Scientist: The target is 5-hydroxyisourate hydrolase, with this sequence: MGRLTTHVLDTANGCPAAGMQLRLYRHAEALELLISTETNADGRVDQLLLSDDTFVAGRYQLHFDVAAYFRARGHALAEPAFLDVVTLAFGLADEPHYHVPLLVSPWSYSTYRGS

The starting minibinder is: GEFEEIITIKIIEPDGEIISYTVYQLKEGEDTYSYRVTTSRGEEVTFTSSEELEPVDAIEEFFRLLRERQ

The predicted pose of the binder on its target:
Amino acid sequence: MGRLTTHVLDTANGCPAAGMQLRLYRHAEALELLISTETNADGRVDQLLLSDDTFVAGRYQLHFDVAAYFRARGHALAEPAFLDVVTLAFGLADEPHYHVPLLVSPWSYSTYRGS
Amino acid sequence: GEFEEIITIKIIEPDGEIISYTVYQLKEGEDTYSYRVTTSRGEEVTFTSSEELEPVDAIEEFFRLLRERQ
């Protein structure tokens, strides 16, 4: 039993990062795509990335299309962009809820484990 | 009670400046929480919530409230 959620905050513009594409992978012997989706107006995902019905403890990765998001917002980024696809690799174990946020600008990001 | 520091997050702004966001929480009652969010630029916002927020939510609310002051 468990849930996985995310929340993307655009710290360069001081707003939720709406419309950012992201993918959740399970990392077994190889990466297995589980969900391909995008953030909503609140910088969240409308569906749980993992719900109680789909939760399996293990290794995972979230891939966030950060460069594409900032370019769509009109930022002039270098080619190639410094932060292109931000990848978070993490483990899920026995907690009822894992919240994995991304606070991001074109030049840096932060994450932490929330609940 | 007193505000307790929950987390400090450092982010690089578009101009290359490193900005720290510090989230403080005060639990005032069973379903009443106060948050203070400060930055290394000296910005500060305090607000209340009927539910316990994740730090990222508190920082988002900080941005929203700061924009309303503009």
């Amino acid at each position: 039993m468990g849930r996985l959620t995310t929340h993307v905050l655009d710290t360069a513009n001081g707003c939720p990062a709406a419309g950012m594409q992201l993918r959740l992978y399970r990392h077994a012997e190889a990466l297995e795509l589980l969900i391909s989706t995008e953030t909503n107006a609140d910088g969240r995902v409308d569906q749980l990335l993992l719900s109680d019905d789909t939760f399996v403890a293990g290794r995972y990765q979230l891939h966030f299309d950060v460069a594409a998001y900032f370019r769509a917002r009109g930022h002039a980024l270098a080619e190639p962009a410094f932060l292109d696809v931000v990848t978070l690799a993490f483990g899920l174990a026995d907690e009822p809820h894992y919240h994995v946020p991304l606070l991001v600008s074109p030049w840096s990001y932060s994450t932490y484990r929330g609940s | 009670g007193e505000f307790e520091e929950i987390i400090t997050i450092k982010i690089i702004e578009p101009d290359g400046e490193i900005i720290s966001y510090t989230v403080y929480q005060l639990k005032e009652g069973e379903d009443t929480y106060s948050y203070r969010v400060t930055t290394s630029r000296g910005e500060e916002v305090t607000f209340t919530s009927s539910e316990e927020l994740e730090p990222v939510d508190a920082i988002e609310e900080f941005f929203r409230l700061l924009r309303e002051r503009q």

Colleague: All the structures and binding effects here are computed rather than measured, so they may be mistaken.

Scientist: What does Ile11Val do in the binder's first strand?

Colleague: The modelled interaction stays about the same. Isoleucine rests against the target's Thr11 and Leu103, while the shorter valine reaches only Thr11, so that Leu103 contact seems dispensable. The starting sequence remains the working design.

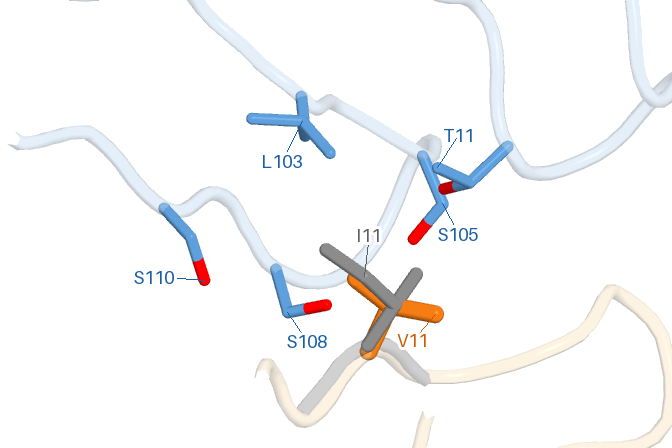
Ile11Val near target Thr11 and Leu103, with the old side chain gray, the new one orange and target residues blue. Dashes in these pictures mark polar contacts in a single prediction; the description keeps to bonds found in a majority of the models.

Scientist: How about Glu13Gln in that strand, with Tyr33Trp in the third?

Colleague: There is little predicted difference, so neither is kept. Glu13 grazes target Thr11 and Trp107, glutamine only Trp107, and neither ring at 33 steadily touches the target. Binder Lys10 loses its backbone hydrogen bond to target Ser110, apparently at little cost.

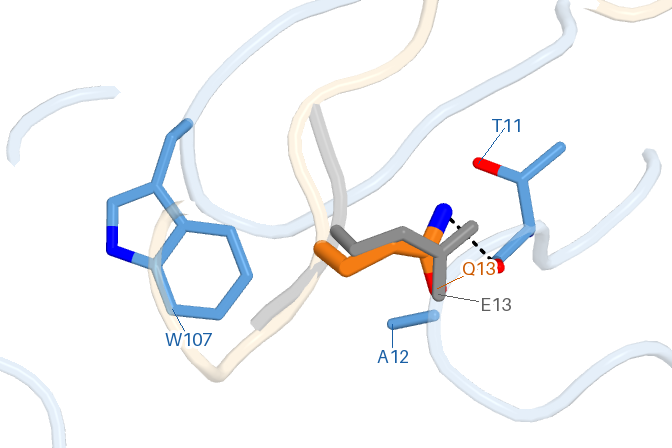
Glu13Gln beside target Thr11, Ala12 and Trp107.

Scientist: And Glu54Arg, in the loop before the helix?

Colleague: That is a predicted loss, and it is dropped. Glutamate lies against target His99, Gly114 and Ser115 and hydrogen-bonds to the Ser115 backbone. The arginine candidate cannot be placed reliably, so contacts cannot explain the result, though a long, positive side chain may suit this spot poorly.

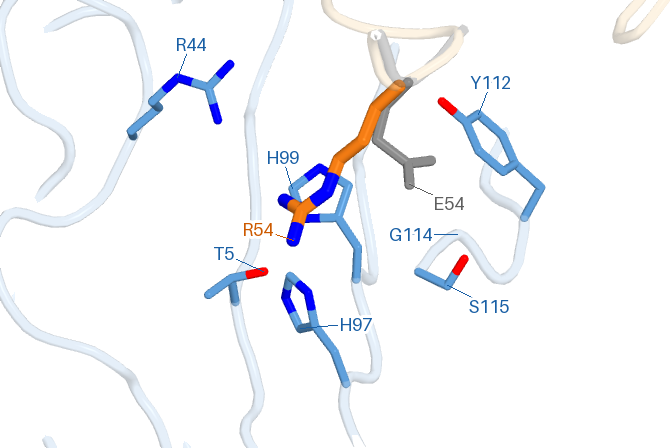
Glu54Arg laid onto the earlier design's pose, near target His99, Gly114 and Ser115.

Scientist: What happens with Ile11Trp?

Colleague: Predicted binding holds level, and isoleucine stays. Tryptophan keeps target Thr11 and trades Leu103 for Ser108. Binder Lys10 and Ile12 lose backbone hydrogen bonds, while binder Glu60 gains a salt bridge to target Arg44 but approaches the like-charged Asp42. These shifts may offset one another.

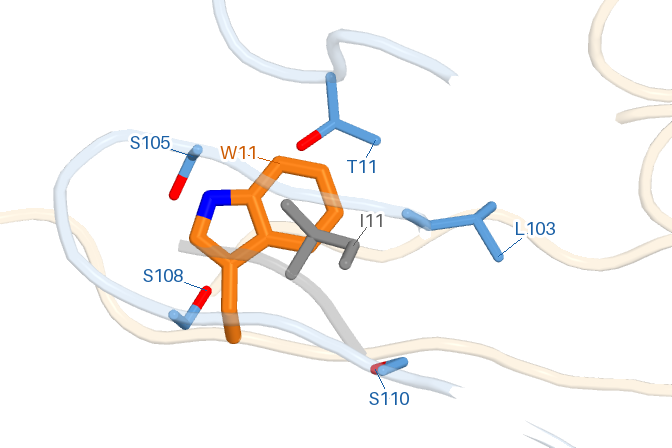
Ile11Trp among target Thr11, Leu103 and Ser108.

Scientist: What about Glu54Tyr?

Colleague: The modelled interaction hardly moves, so the working design stands. Tyrosine preserves glutamate's contacts and adds a hydrogen bond to target His97, while binder Lys10 loses its bond to target Ser110. A negative charge seems unnecessary for holding those loop contacts.

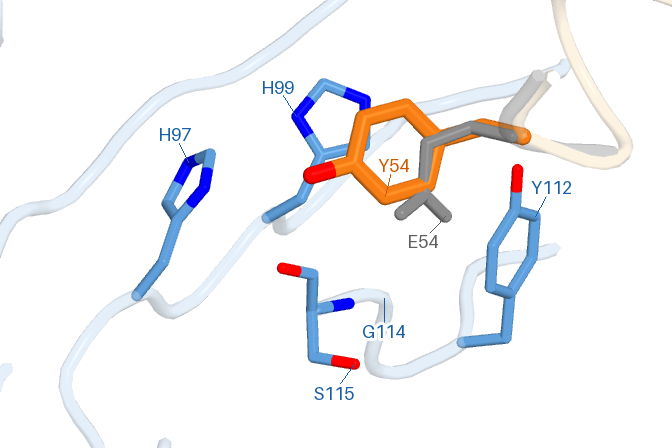
Glu54Tyr near target His97, His99 and Ser115.

Scientist: And Glu54Asp?

Colleague: The modelled interaction gets stronger, and Asp54 enters the working design. Aspartate no longer lies against target Ser115, but still bonds to its backbone and adds a hydrogen bond to target Tyr112. The charge is unchanged, so the shorter reach probably positions the carboxylate better.

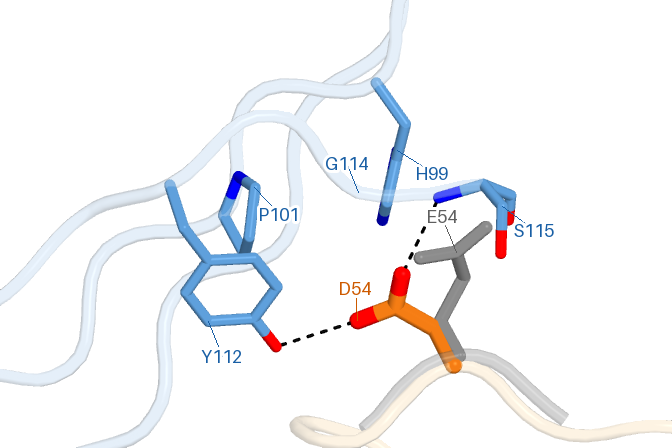
Glu54Asp near target His99, Tyr112 and Ser115.

Scientist: What does Asp57Lys do in the helix?

Colleague: It weakens the modelled interaction, so aspartate stays. Asp57 hydrogen-bonds to target His7 and forms a salt bridge with Arg44, whereas lysine merely leans on His7. Binder Lys10 also loses its backbone bond. Reversing the charge beside an arginine is the likely problem.

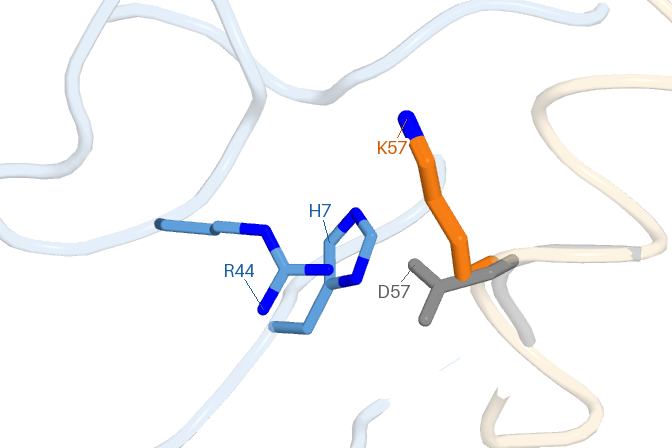
Asp57Lys beside target His7 and Arg44.

Scientist: How does Ile11Gln fare?

Colleague: It brings a predicted gain and is carried forward. Isoleucine's nonpolar contacts give way to hydrogen bonds with target Ser108, Ser110 and the Leu103 backbone, although binder Ile12 loses a backbone bond to target Ser105. An amide can both donate and accept, which plausibly serves these polar groups better than isoleucine, valine or tryptophan can.

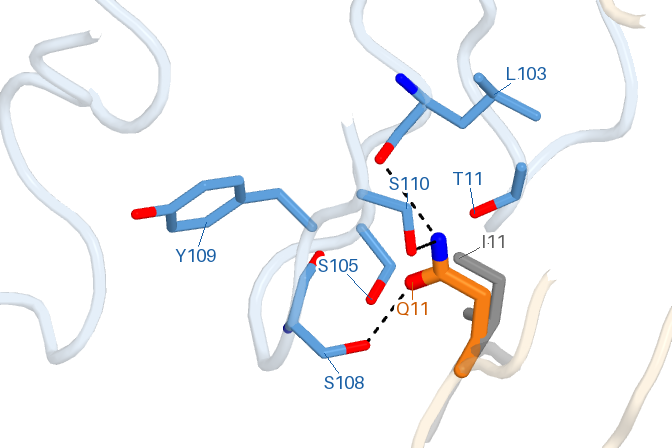
Ile11Gln among target Leu103, Ser108 and Ser110.

Scientist: What about Ile9Met in the first strand, with Tyr21Gln in the second?

Colleague: The predicted loss is large, and both are discarded. Methionine keeps isoleucine's contacts with target Leu103 and Tyr112 and adds Ser110, while position 21 loses its faint touch on target Thr11. Binder Gln11 loses its hydrogen bonds. Methionine might crowd it, or tyrosine might have supported the sheet; this candidate cannot separate the two.

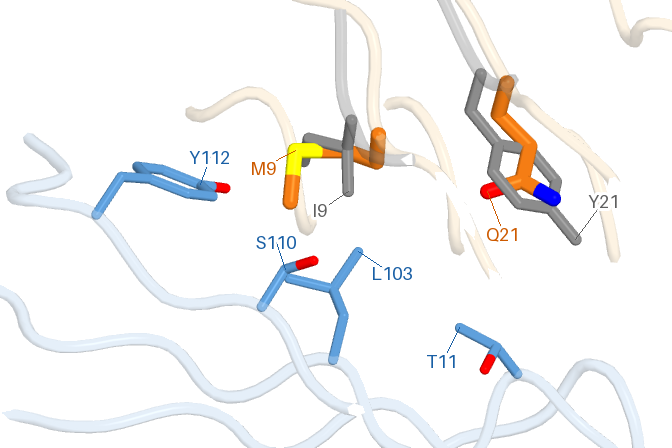
Ile9Met and Tyr21Gln with target Thr11, Leu103, Ser110 and Tyr112.

Scientist: And Pro14Val, in the loop after the first strand, with Arg67Lys in the helix?

Colleague: Together they strengthen the modelled interaction, and both are kept. Valine only brushes target Trp107, where proline sat against it. Lysine retains arginine's bond to the target's Gly14 backbone and adds the Asn13 backbone. Binder Ile12 regains its bond to target Ser105, and binder Gln11 swaps target Ser108 for Thr11. Neither change can take sole credit here.

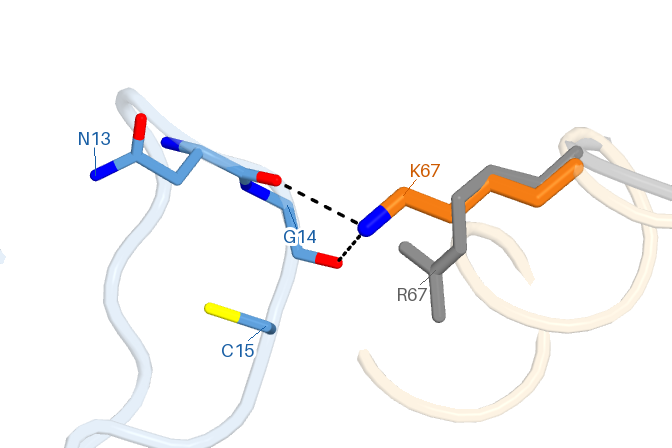
Arg67Lys beside target Asn13, Gly14 and Cys15.

Scientist: What comes of Glu13Ser?

Colleague: A predicted gain, so Ser13 joins the working design. Glutamate by now hydrogen-bonds to target Thr11 and the Ala12 backbone, while serine just skims Trp107, so the local contacts don't explain it. Binder Gln11 gains a bond to the target's Val104 backbone, hinting that the strand may settle better.

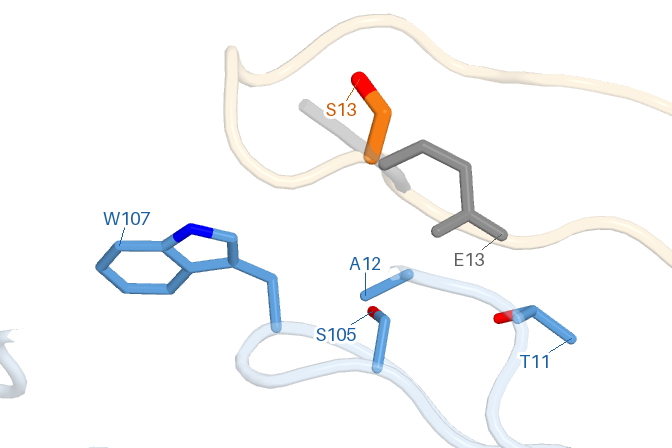
Glu13Ser near target Thr11, Ala12 and Trp107.

Scientist: How about Tyr21Gly?

Colleague: The modelled interaction gets much weaker, and tyrosine stays. Its own contact with target Thr11 is marginal, and glycine has none, yet binder Lys10 loses its bond to target Ser110 and binder Gln11 loses its hold on target Leu103. Glycine is flexible and poor at forming sheets, so tyrosine probably braces the binding strand.

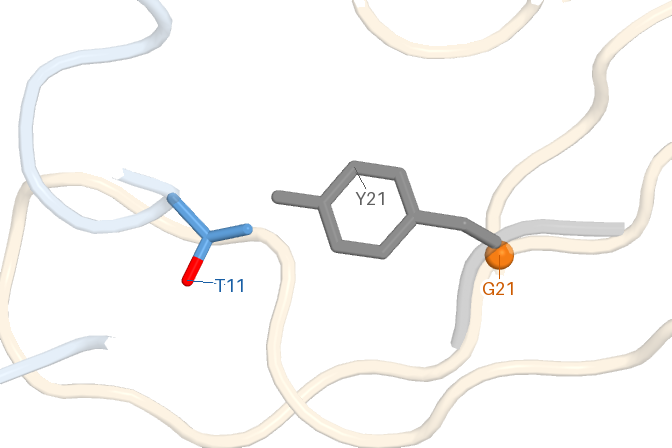
Tyr21Gly near target Thr11.

Scientist: What if Val14Pro restores the original loop residue?

Colleague: That gives a predicted loss, so valine earns its place independently. In the working design it now rests on target Pro106, and its backbone hydrogen-bonds to Trp107. Proline touches Trp107 without that bond, and binder Gln11 slips from target Val104. Proline's rigid ring and missing backbone NH may be responsible.

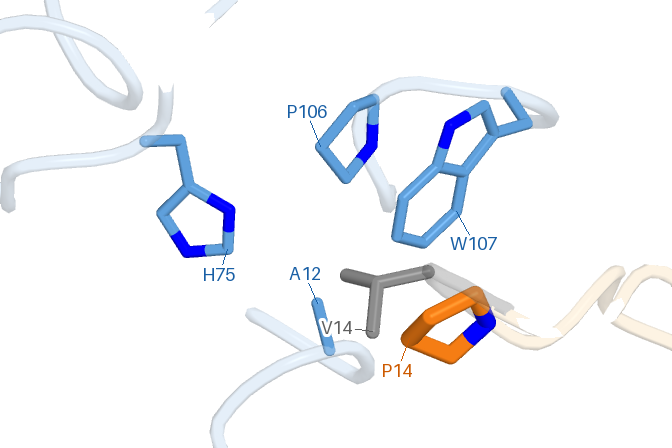
Val14Pro beside target Pro106 and Trp107.

Scientist: And Val14Tyr?

Colleague: Predicted binding weakens, and valine remains. Tyrosine lies against target Trp107 but gives up the backbone bond and the Pro106 contact, and binder Gln11 again loses target Val104. Since tyrosine has a backbone NH, fit seems the better explanation for both replacements.

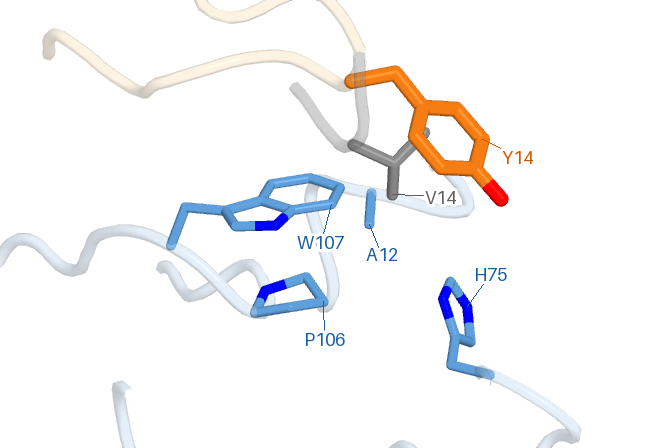
Val14Tyr beside target Pro106 and Trp107.

Scientist: What does Phe63Tyr do in the helix?

Colleague: The result is a predicted loss, so it is set aside. Phenylalanine covers target Leu9, Thr11 and Gly14, whereas tyrosine keeps only Gly14. The added hydroxyl probably pushes the ring off this largely nonpolar patch.

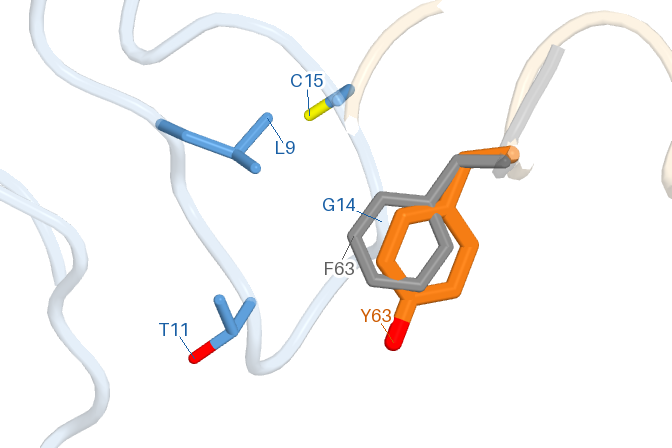
Phe63Tyr near target Leu9, Thr11 and Gly14.

Scientist: How about Ile59Val with Glu60Ser, also in the helix?

Colleague: The modelled interaction gets weaker, and neither is adopted. Valine still meets target Leu9, as isoleucine does. Serine keeps Leu9 too, but loses glutamate's hydrogen bond to target His7 and its contact with Pro16. That points toward position 60, though the pair leaves the cause unsettled.

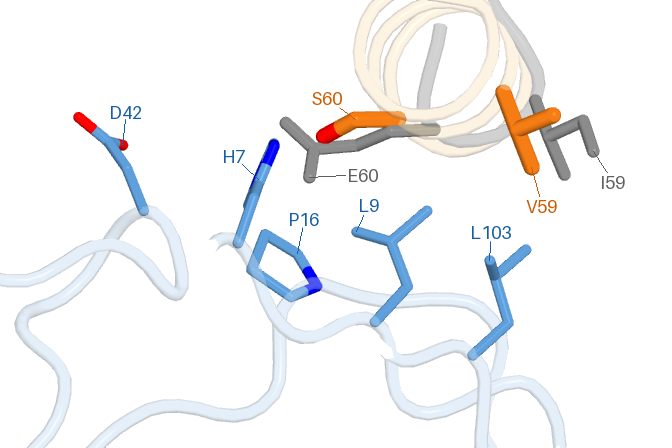
Ile59Val and Glu60Ser near target His7, Leu9 and Pro16.

Scientist: And Glu60His?

Colleague: Predicted binding is essentially unchanged, so glutamate stays. Histidine preserves the bond to target His7 and the contacts with Leu9 and Pro16, and also presses against His7 and Asp42. Reach and hydrogen bonding appear to matter more here than charge.

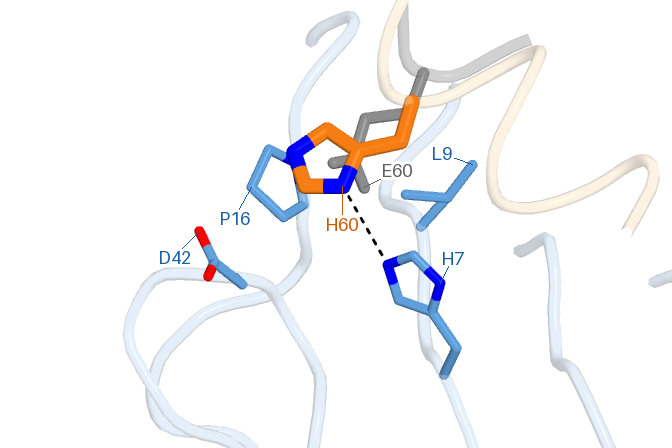
Glu60His among target His7, Leu9, Pro16 and Asp42.

Scientist: What about Val56Met, near the start of the helix?

Colleague: There is no clear predicted gain or loss, and valine is retained. Both touch target His7, Leu9, Pro101 and Leu103 and bond through their backbone to Tyr112. Methionine also reaches target Val8, but binder Gln11 loses its bond to target Leu103, perhaps cancelling any benefit.

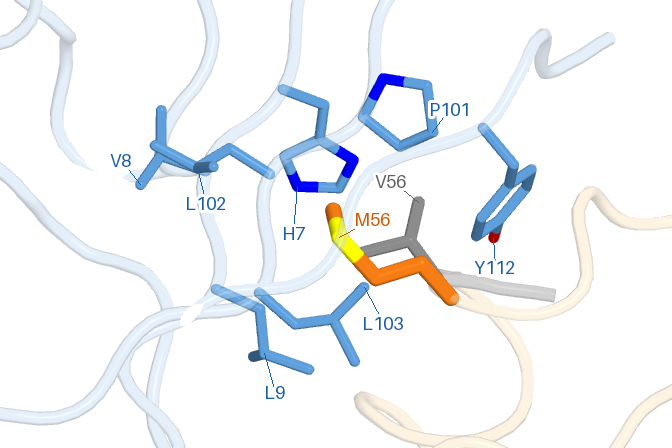
Val56Met among target His7, Val8, Leu9, Pro101 and Leu103.

Scientist: Which design comes out best overall?

Colleague: The one carrying Ile11Gln, Glu13Ser, Pro14Val, Glu54Asp and Arg67Lys. Its modelled interaction is far stronger than the starting design's, and its interface is predicted with confidence.

Its sequence is: GEFEEIITIKQISVDGEIISYTVYQLKEGEDTYSYRVTTSRGEEVTFTSSEELDPVDAIEEFFRLLKERQ

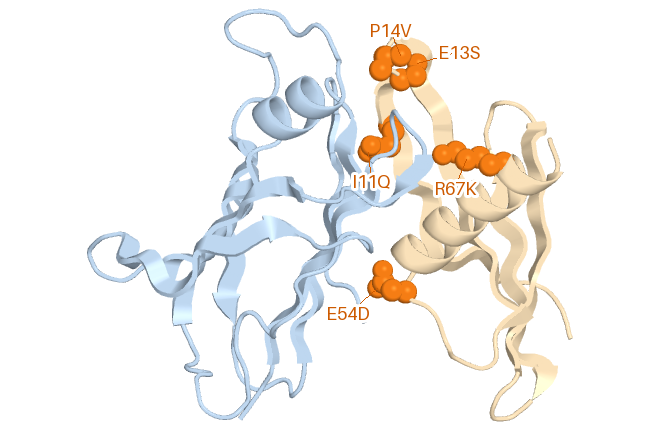
The final complex, with the target pale blue, the binder pale orange and side chains that differ from the start as orange spheres.

Scientist: So what does this target want from a binder?

Colleague: The predictions favor a first strand whose backbone, at binder Lys10 and Ile12, hydrogen-bonds to target Ser105, Ser108 and Ser110. Binder Ile7 and Ile9 cover target Tyr112, and glutamine at 11 reaches the target's hydroxyls and backbone. Serine is preferred to glutamate at 13, and compact valine at 14 fits beside target Pro106 and Trp107.

In and around the helix, they favor nonpolar side chains at binder 56, 59 and 63 over target Leu9, with polar partners nearby: a short aspartate at 54 for target Tyr112 and Ser115, an acid at 57 for target His7 and Arg44, and glutamate or histidine at 60 for His7. Lysine at 67 reaches the target's backbone, though its separate benefit is unknown.

They argue against positive charge at binder 54 or 57, proline or tyrosine at 14, tyrosine at 63, and shortening 59 and 60 together. They also favor keeping binder Tyr21: it hardly meets the target, yet both candidates that replace it show large predicted losses.